# Tuning a minibinder against a DUF3846 protein

The target was a DUF3846 domain-containing protein from Staphylococcaceae.

Target sequence: MSKFLIYDNEKLSLRSVTMKADKEFLKYAYKKLNCDLVEFTSLTPTIDIVADEEGLLKSPIDMNYIYDNETERIIYLTGKLLIVGFENGDVTGLTDEQIEYIKSNVKIDTLPISIFKSLI

Starting binder: MKRRAFRQRGLTPEERELYNGRKVLRYFVRLLEEELREALEESGDFEEAEEEVEKIIRRLFPSGGPSNRLLKEALREEVLRKIREVARR

Predicted structure:
């Protein structure tokens, strides 16, 4: 069993999910994110955020602003997000320490695209 | 399709950060392309259009760290080529 976090950009919620040990991550992610191609964005050296790689091509109405308070990193992604551990080129389950890091340091805001355009 | 996602797994943390940043910057530059084109046509100054792109980068990624510098470098040739094409008209 691998534990991840999932962000629902419609419900504005971050919750735990699990993947059974016999599941392939890409198939799991496609189902959870409702897409057929994913991208990985590094939040930390050991934590990645997984999203629909083609989300920006699907005429999104909003975008997720992801801010890490510890590093001051800013990430923009669309749609639902999976937050996963990442080691040696492979997805890992999140440890309790990694989950605590995310809950303590990471803020996710979902805003209309028009708001982002006005900021730039 | 699936192979493109696998290619990212071989990237360093910085390279994965840049992968997303390039897409986001390219997306916003395209959304603002008409405004950039109009500004370039009125000014006639390629360097002013270049400064507008740099402002977009700074506003999207306000920290002054390596990520901002790397994003600018990774897209510089592509964005400058686009602006020069508009300027030739």
């Amino acid at each position: 069993m691998s534990k991840f976090l999932i962000y629902d950009n419609e419900k504005l919620s971050l919750r735990s999910v699990t993947m059974k040990a016999d599941k392939e991550f890409l198939k799991y992610a496609y189902k959870k994110l409702n897409c057929d191609l994913v991208e990985f964005t590094s939040l930390t050296p050991t934590i990645d955020i997984v999203a629909d790689e083609e989300g920006l091509l699907k005429s999104p109405i909003d975008m997720n602003y992801i801010y890490d308070n510890e590093t001051e990193r800013i990430i923009y992604l669309t749609g639902k997000l999976l937050i996963v551990g990442f080691e040696n080129g492979d997805v890992t389950g999140l440890t309790d320490e990694q989950i605590e890091y995310i809950k303590s340091n990471v803020k996710i805001d979902t805003l209309p695209i028009s708001i982002f355009k006005s900021l730039i | 399709m699936k192979r493109r996602a696998f290619r990212q797994r071989g990237l360093t943390p910085e390279e994965r950060e840049l992968y997303n940043g390039r897409k986001v910057l390219r997306y916003f530059v395209r959304l603002l392309e008409e405004e950039l084109r109009e500004a370039l046509e009125e000014s006639g100054d390629f360097e002013e259009a270049e400064e507008e792109v740099e402002k977009i980068i700074r506003r999207l990624f306000p920290s002054g760290g390596p990520s901002n510098r790397l994003l600018k470098e990774a897209l510089r040739e592509e964005v400058l080529r686009k602006i020069r094409e508009v300027a030739r008209r």

All structures and binding changes described here were predicted by computer, and none was measured in the lab.

## Trial 1: K23Q/Y27S/L60D

K23Q/Y27S/L60D ranked far below the starting binder, with no reliable placement on the target. Binder K23 had formed a salt bridge with target E39, Y27 had rested against target L56, M63 and I113, and L60 against target Y76 and I120. Removing a charge pair and two hydrophobic contacts together was probably too much.

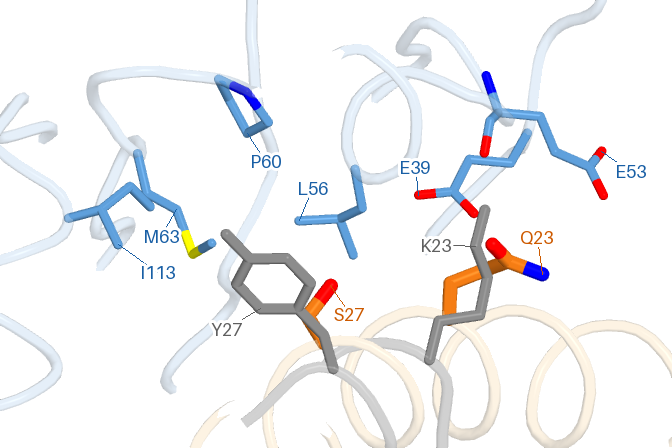
Y27S and K23Q laid onto the earlier pose near target E39, E53, L56 and M63, with old side chains gray, new ones orange and target residues blue. Each close-up shows one of several predicted models, with close polar atoms joined by dashes; the text goes by what most predictions agree on, which may be fewer bonds.

## Trial 2: F6A/R16K/Y27R

F6A/R16K/Y27R was predicted to be strongly deleterious, and the modelled complex became uncertain. Binder F6 had touched target L26, while R16 had paired with target D48 and leaned on F86. Lysine keeps the charge but lacks arginine's flat end group, and arginine at 27 would bring charge to a nonpolar patch. Any of the three could have been responsible.

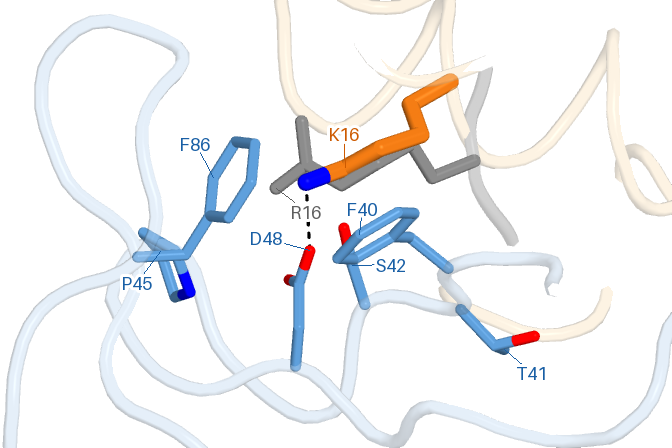
R16K near target F40, D48 and F86.

## Trial 3: R4L/K23N/L60G

R4L/K23N/L60G also ranked far lower, without a dependable binding mode. It removed the salt bridges from binder R4 and K23 to target E54 and E39, plus the side chain that met target Y76. Glycine may also have loosened the end of the binder's third helix.

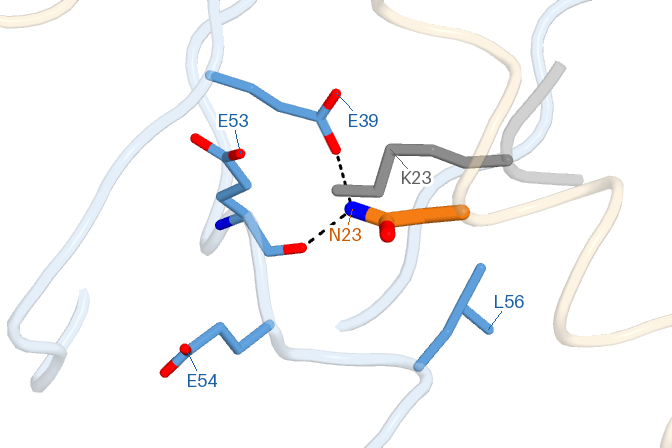
K23N near target E39, E53 and E54.

## Trial 4: R9M/E17F

R9M/E17F was predicted to be beneficial and became the parent sequence. Binder R9, in the first helix, had only grazed the target, whereas methionine settled against target F40. In the second helix, F17 traded a salt bridge with target R73 for nonpolar contact with R73 and I75.

Binder G65, S67 and N68 also gained hydrogen bonds to target E72 and R73, although binder R4 lost its salt bridge. Covering more nonpolar surface plausibly helped, but neither change was tested alone.

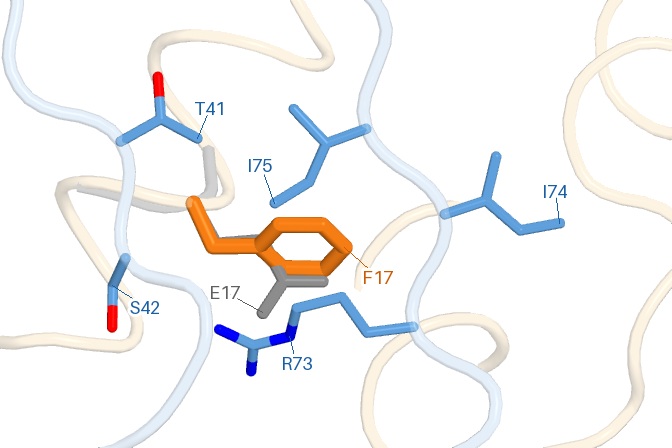
E17F beside target R73 and I75.

## Trial 5: Q8I/F61N

Q8I/F61N ranked lower than the parent sequence. Binder Q8 had touched target E39 and hydrogen-bonded to the backbone of F40, and the loop residue F61 had covered target I74 and Y76. Both replacements made only glancing contact, and binder L60 lost its side-chain contact with target Y76, suggesting a looser fit around the loop.

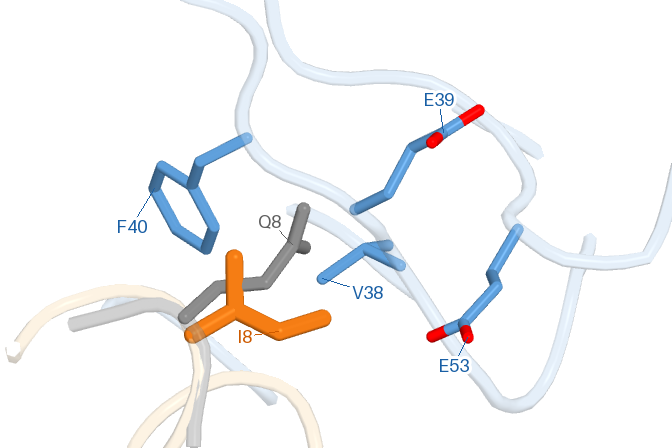
Q8I near target E39, F40 and E53.

## Trial 6: R16Y/R59M

The prediction for R16Y/R59M was strongly deleterious, with no trustworthy arrangement of the two chains. Binder R16 had lain across target F40, S42 and F86 while pairing with D48, and R59 had hydrogen-bonded to the backbone of target I120. Tyrosine cannot supply that salt bridge, nor methionine that hydrogen bond.

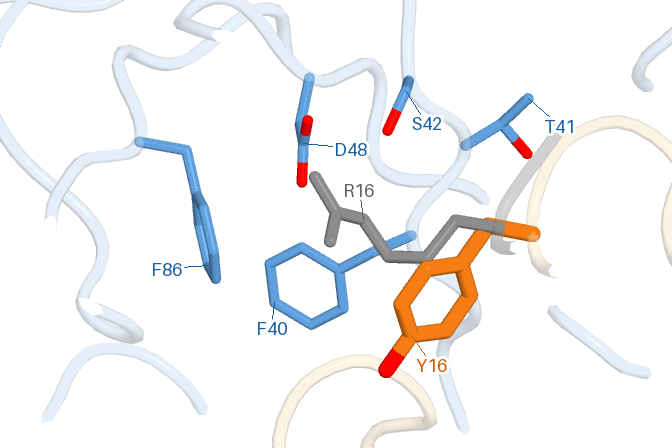
R16Y near target F40, D48 and F86.

## Trial 7: K23Q/L60F

K23Q/L60F ranked lower. Binder F60 kept the backbone hydrogen bond to target Y76 and reached additional target residues, F116 and L119. Binder Q23, however, gave up lysine's salt bridge to target E39 and its bond to the backbone of E53. That loss may have outweighed the extra contact, or the ring may itself have fitted poorly.

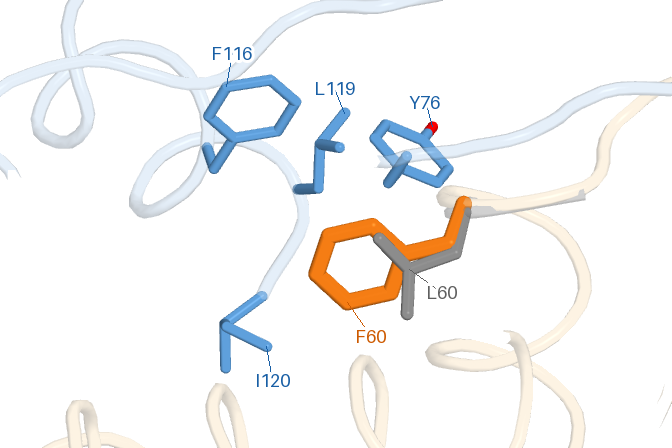
L60F among target Y76, F116, L119 and I120.

## Trial 8: Y27W/F28Q/R59M

Y27W/F28Q/R59M fell far down the ranking, and its position on the target was unresolved. Binder Y27 and F28 had together covered target L56, M63, I113, F116 and I120. Glutamine is a poor chemical match for that greasy surface, and binder R59's hydrogen-bonding group was removed too, so the result said little about tryptophan itself.

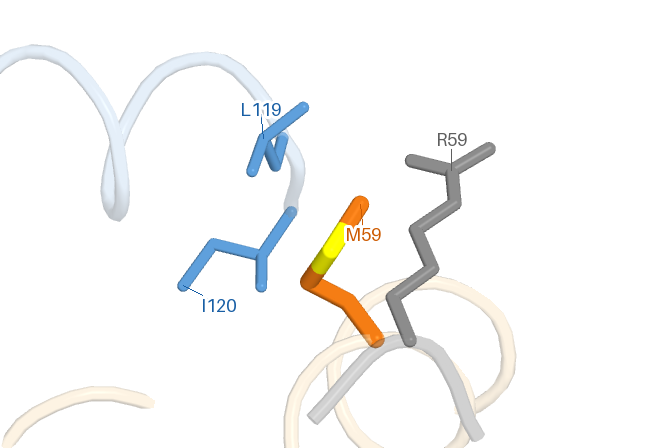
R59M laid onto the earlier pose near target L119 and I120.

## Trial 9: F17D/E35Y/R59T

F17D/E35Y/R59T was predicted to be highly deleterious, leaving no credible complex. Aspartate removed the ring covering target R73 and I75, and threonine was probably too short to replace binder R59 at target I120. Binder E35 had made no lasting contact to lose.

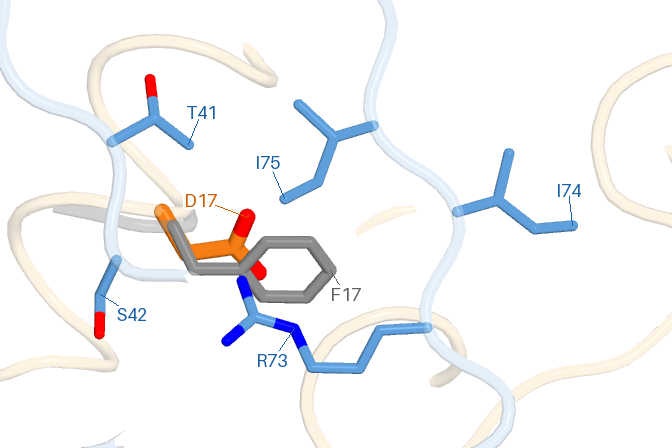
F17D near target R73 and I75.

## Trial 10: A5H/F17Q/F61L

A5H/F17Q/F61L ranked far lower, despite some new contacts. Binder H5 reached target L26, L37 and V38 and hydrogen-bonded to the V38 backbone, while Q17 bonded to target R73. But Q17 no longer covered target I75, L61 only brushed target I74, and binder F28 slipped off target M63 and I120. The polar gains apparently did not make up for losing two aromatic rings.

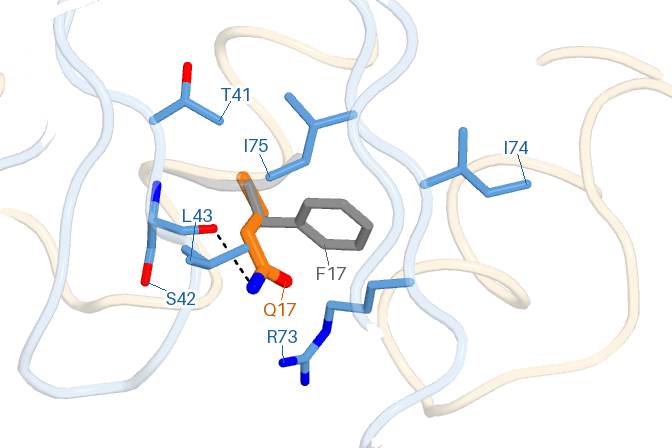
F17Q near target S42, R73 and I75.

## Trial 11: F17I/V24A/L60F/S67T

F17I/V24A/L60F/S67T ranked much lower as well, and could not be placed with confidence. Binder V24 and L60 had both touched target Y76, so shrinking one and enlarging the other may have spoiled the fit there. The changes also disturbed both binder partners of target R73, the F17 ring and the hydrogen-bonding S67.

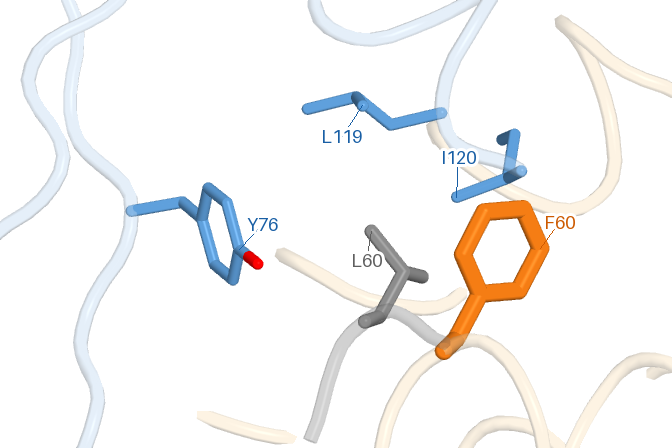
L60F laid onto the earlier pose near target Y76, L119 and I120.

## Trial 12: N20D/L32W/E35I/R59F

A strongly deleterious prediction followed N20D/L32W/E35I/R59F, with the binding mode left in doubt. Binder N20 had hydrogen-bonded to target E39 and the Y76 backbone, and aspartate would put a negative charge beside that glutamate. Bulky rings also replaced binder L32 and R59 near target I120, so crowding was another possible cause.

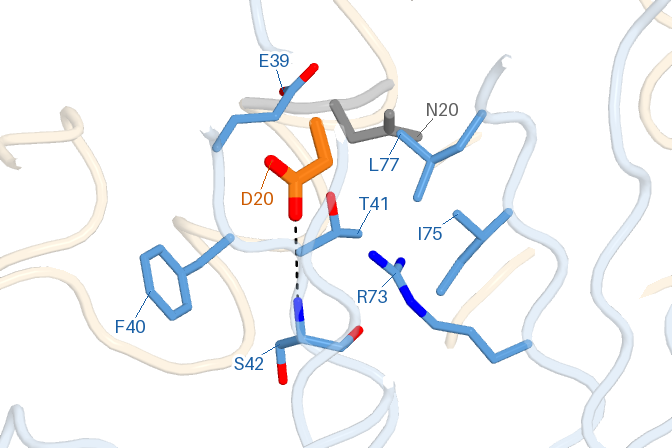
N20D near target E39, T41 and L77.

## Trial 13: A5E/N20Q/L60I/N68V

A5E/N20Q/L60I/N68V ranked higher and was carried forward. Where alanine had hardly reached the target, binder E5 lay against target L26, L37 and V38 and hydrogen-bonded to Y30 and the V38 backbone. Binder Q20 dropped the bond to target E39 but kept the one to the Y76 backbone and added contact with L77.

Binder I60 stayed on target Y76, while V68, in the fourth helix, exchanged a hydrogen bond for contact with target R73 and I74. The gain may have been spread over several of these sites.

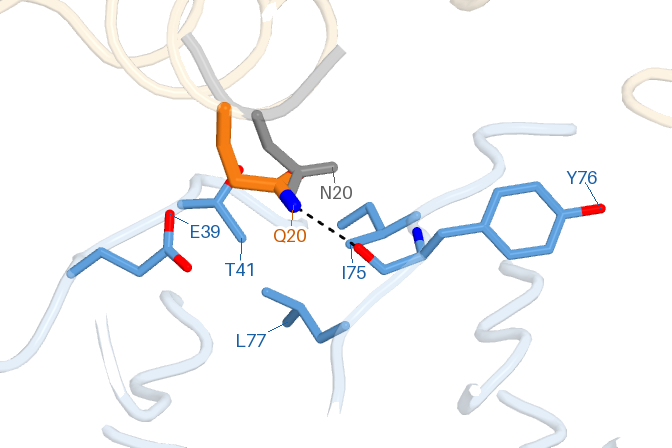
N20Q near target T41, Y76 and L77.

## Trial 14: P13A/Y27W

P13A/Y27W was predicted to be neutral, so the parent sequence stayed. Binder W27 kept tyrosine's contacts with target L56 and M63 and added I113, while A13 largely lost proline's contact with target P45. Either both changes mattered little or they cancelled. Tryptophan's tolerance here suggested that the other changes had driven the drop in trial 8.

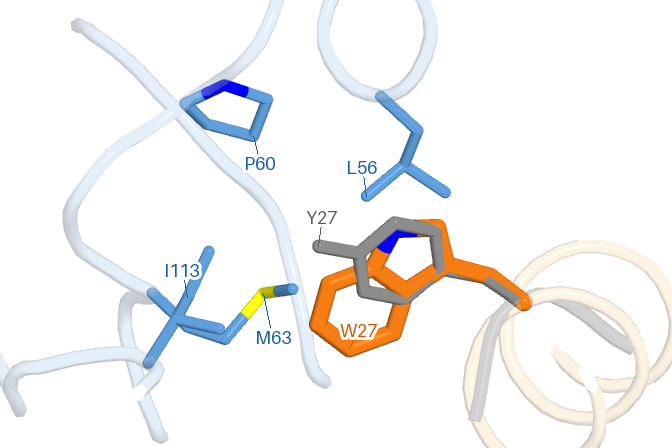
Y27W against target L56, M63 and I113.

## Trial 15: K23Y/L32V

K23Y/L32V ranked far lower and yielded no convincing complex. In this parent sequence, binder K23 formed salt bridges with both target E39 and E53, whereas L32 only skimmed target F116. Losing the positive charge between two acids was the likelier cause.

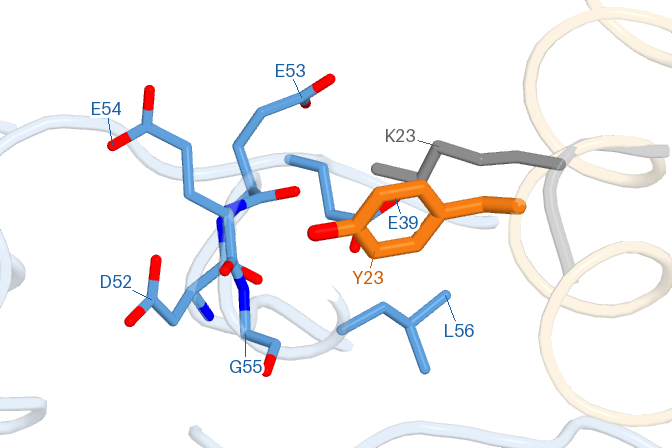
K23Y laid onto the earlier pose near target E39 and E53.

## Trial 16: Y27Q/P62V

Y27Q/P62V was predicted to be very deleterious, again without a reliable placement. Glutamine removed the ring over target L56 and M63, echoing the serine and arginine variants. Binder P62 had made only faint contact with target Y65 and I74, but its rigidity may have shaped the binder's loop.

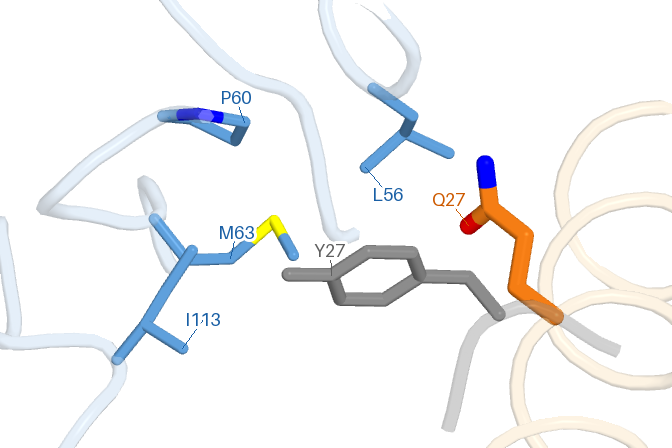
Y27Q laid onto the earlier pose near target L56, M63 and I113.

## Trial 17: E14R/E35P/R81A

E14R/E35P/R81A ranked higher and became the parent sequence. Binder position 14 lost its salt bridge with target R73, position 35 lost a faint contact with target K117, and position 81 stayed out of the interface. None of the new residues touched the target consistently, so the contacts did not explain the gain.

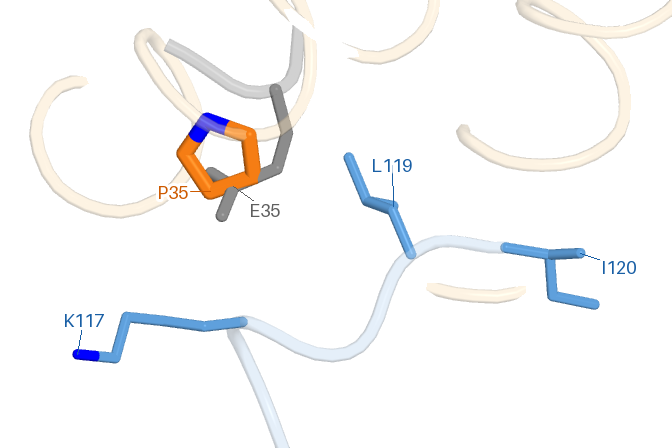
E35P near target K117, L119 and I120.

## Trial 18: Q8L/E52M

Q8L/E52M was predicted to be beneficial and was kept. Binder L8 stayed against target E39 but lost glutamine's hydrogen bonds to the target. In the third helix, M52 reached target I120, where glutamate had made no lasting contact. Binder F28 and R59 also gained contacts with target M63 and F116, respectively. Better coverage of this hydrophobic patch plausibly outweighed the lost bonds.

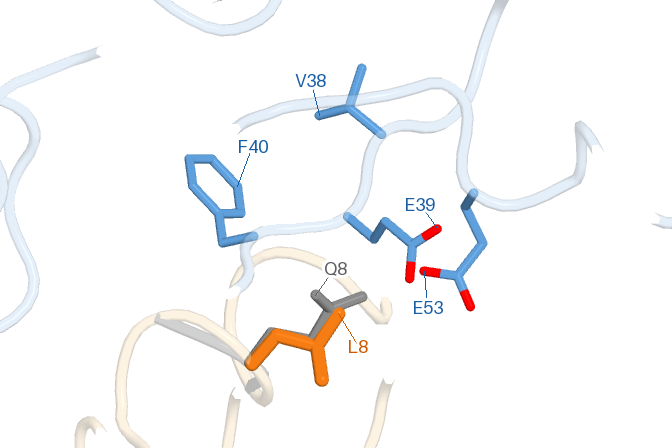
Q8L near target E39, F40 and E53.

## What the target wants

The best design came from trial 18 and combined A5E/Q8L/R9M/E14R/E17F/N20Q/E35P/E52M/L60I/N68V/R81A. It ranked far above the starting binder, with a confidently predicted interface.

Final binder: MKRREFRLMGLTPRERFLYQGRKVLRYFVRLLEEPLREALEESGDFEEAEEMVEKIIRRIFPSGGPSVRLLKEALREEVLAKIREVARR

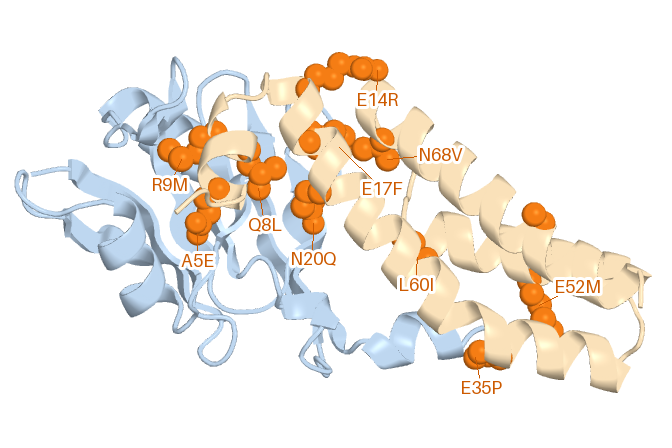
The final complex, with the target pale blue, the binder pale orange and side chains that differ from the start as orange spheres.

The predictions favored a binder whose second helix carried much of the interface, with lysine at 23 between target E39 and E53 and arginine at 16 against target D48. They favored aromatic rings at binder 17 over target R73 and I75, at 27 over target L56 and M63, and at 28 beside target F116. A neutral amide suited binder 20, bonding to the backbone of target Y76.

Around that helix, the higher-ranking designs had glutamate at binder 5 bonding to target Y30, methionines at 9 and 52 against target F40 and I120, and valine at 68 by target I74. They kept an aliphatic side chain at 60 on target Y76, phenylalanine at 61 on target I74, and arginine at 59 bonding to the backbone near the target's C-terminus.

The predictions argued against replacing binder R16, K23, R59 or F61, putting nonaromatic polar residues at 27 or 28, or placing an acid at 20. Every trial combined several changes, so these preferences are inferences rather than isolated effects.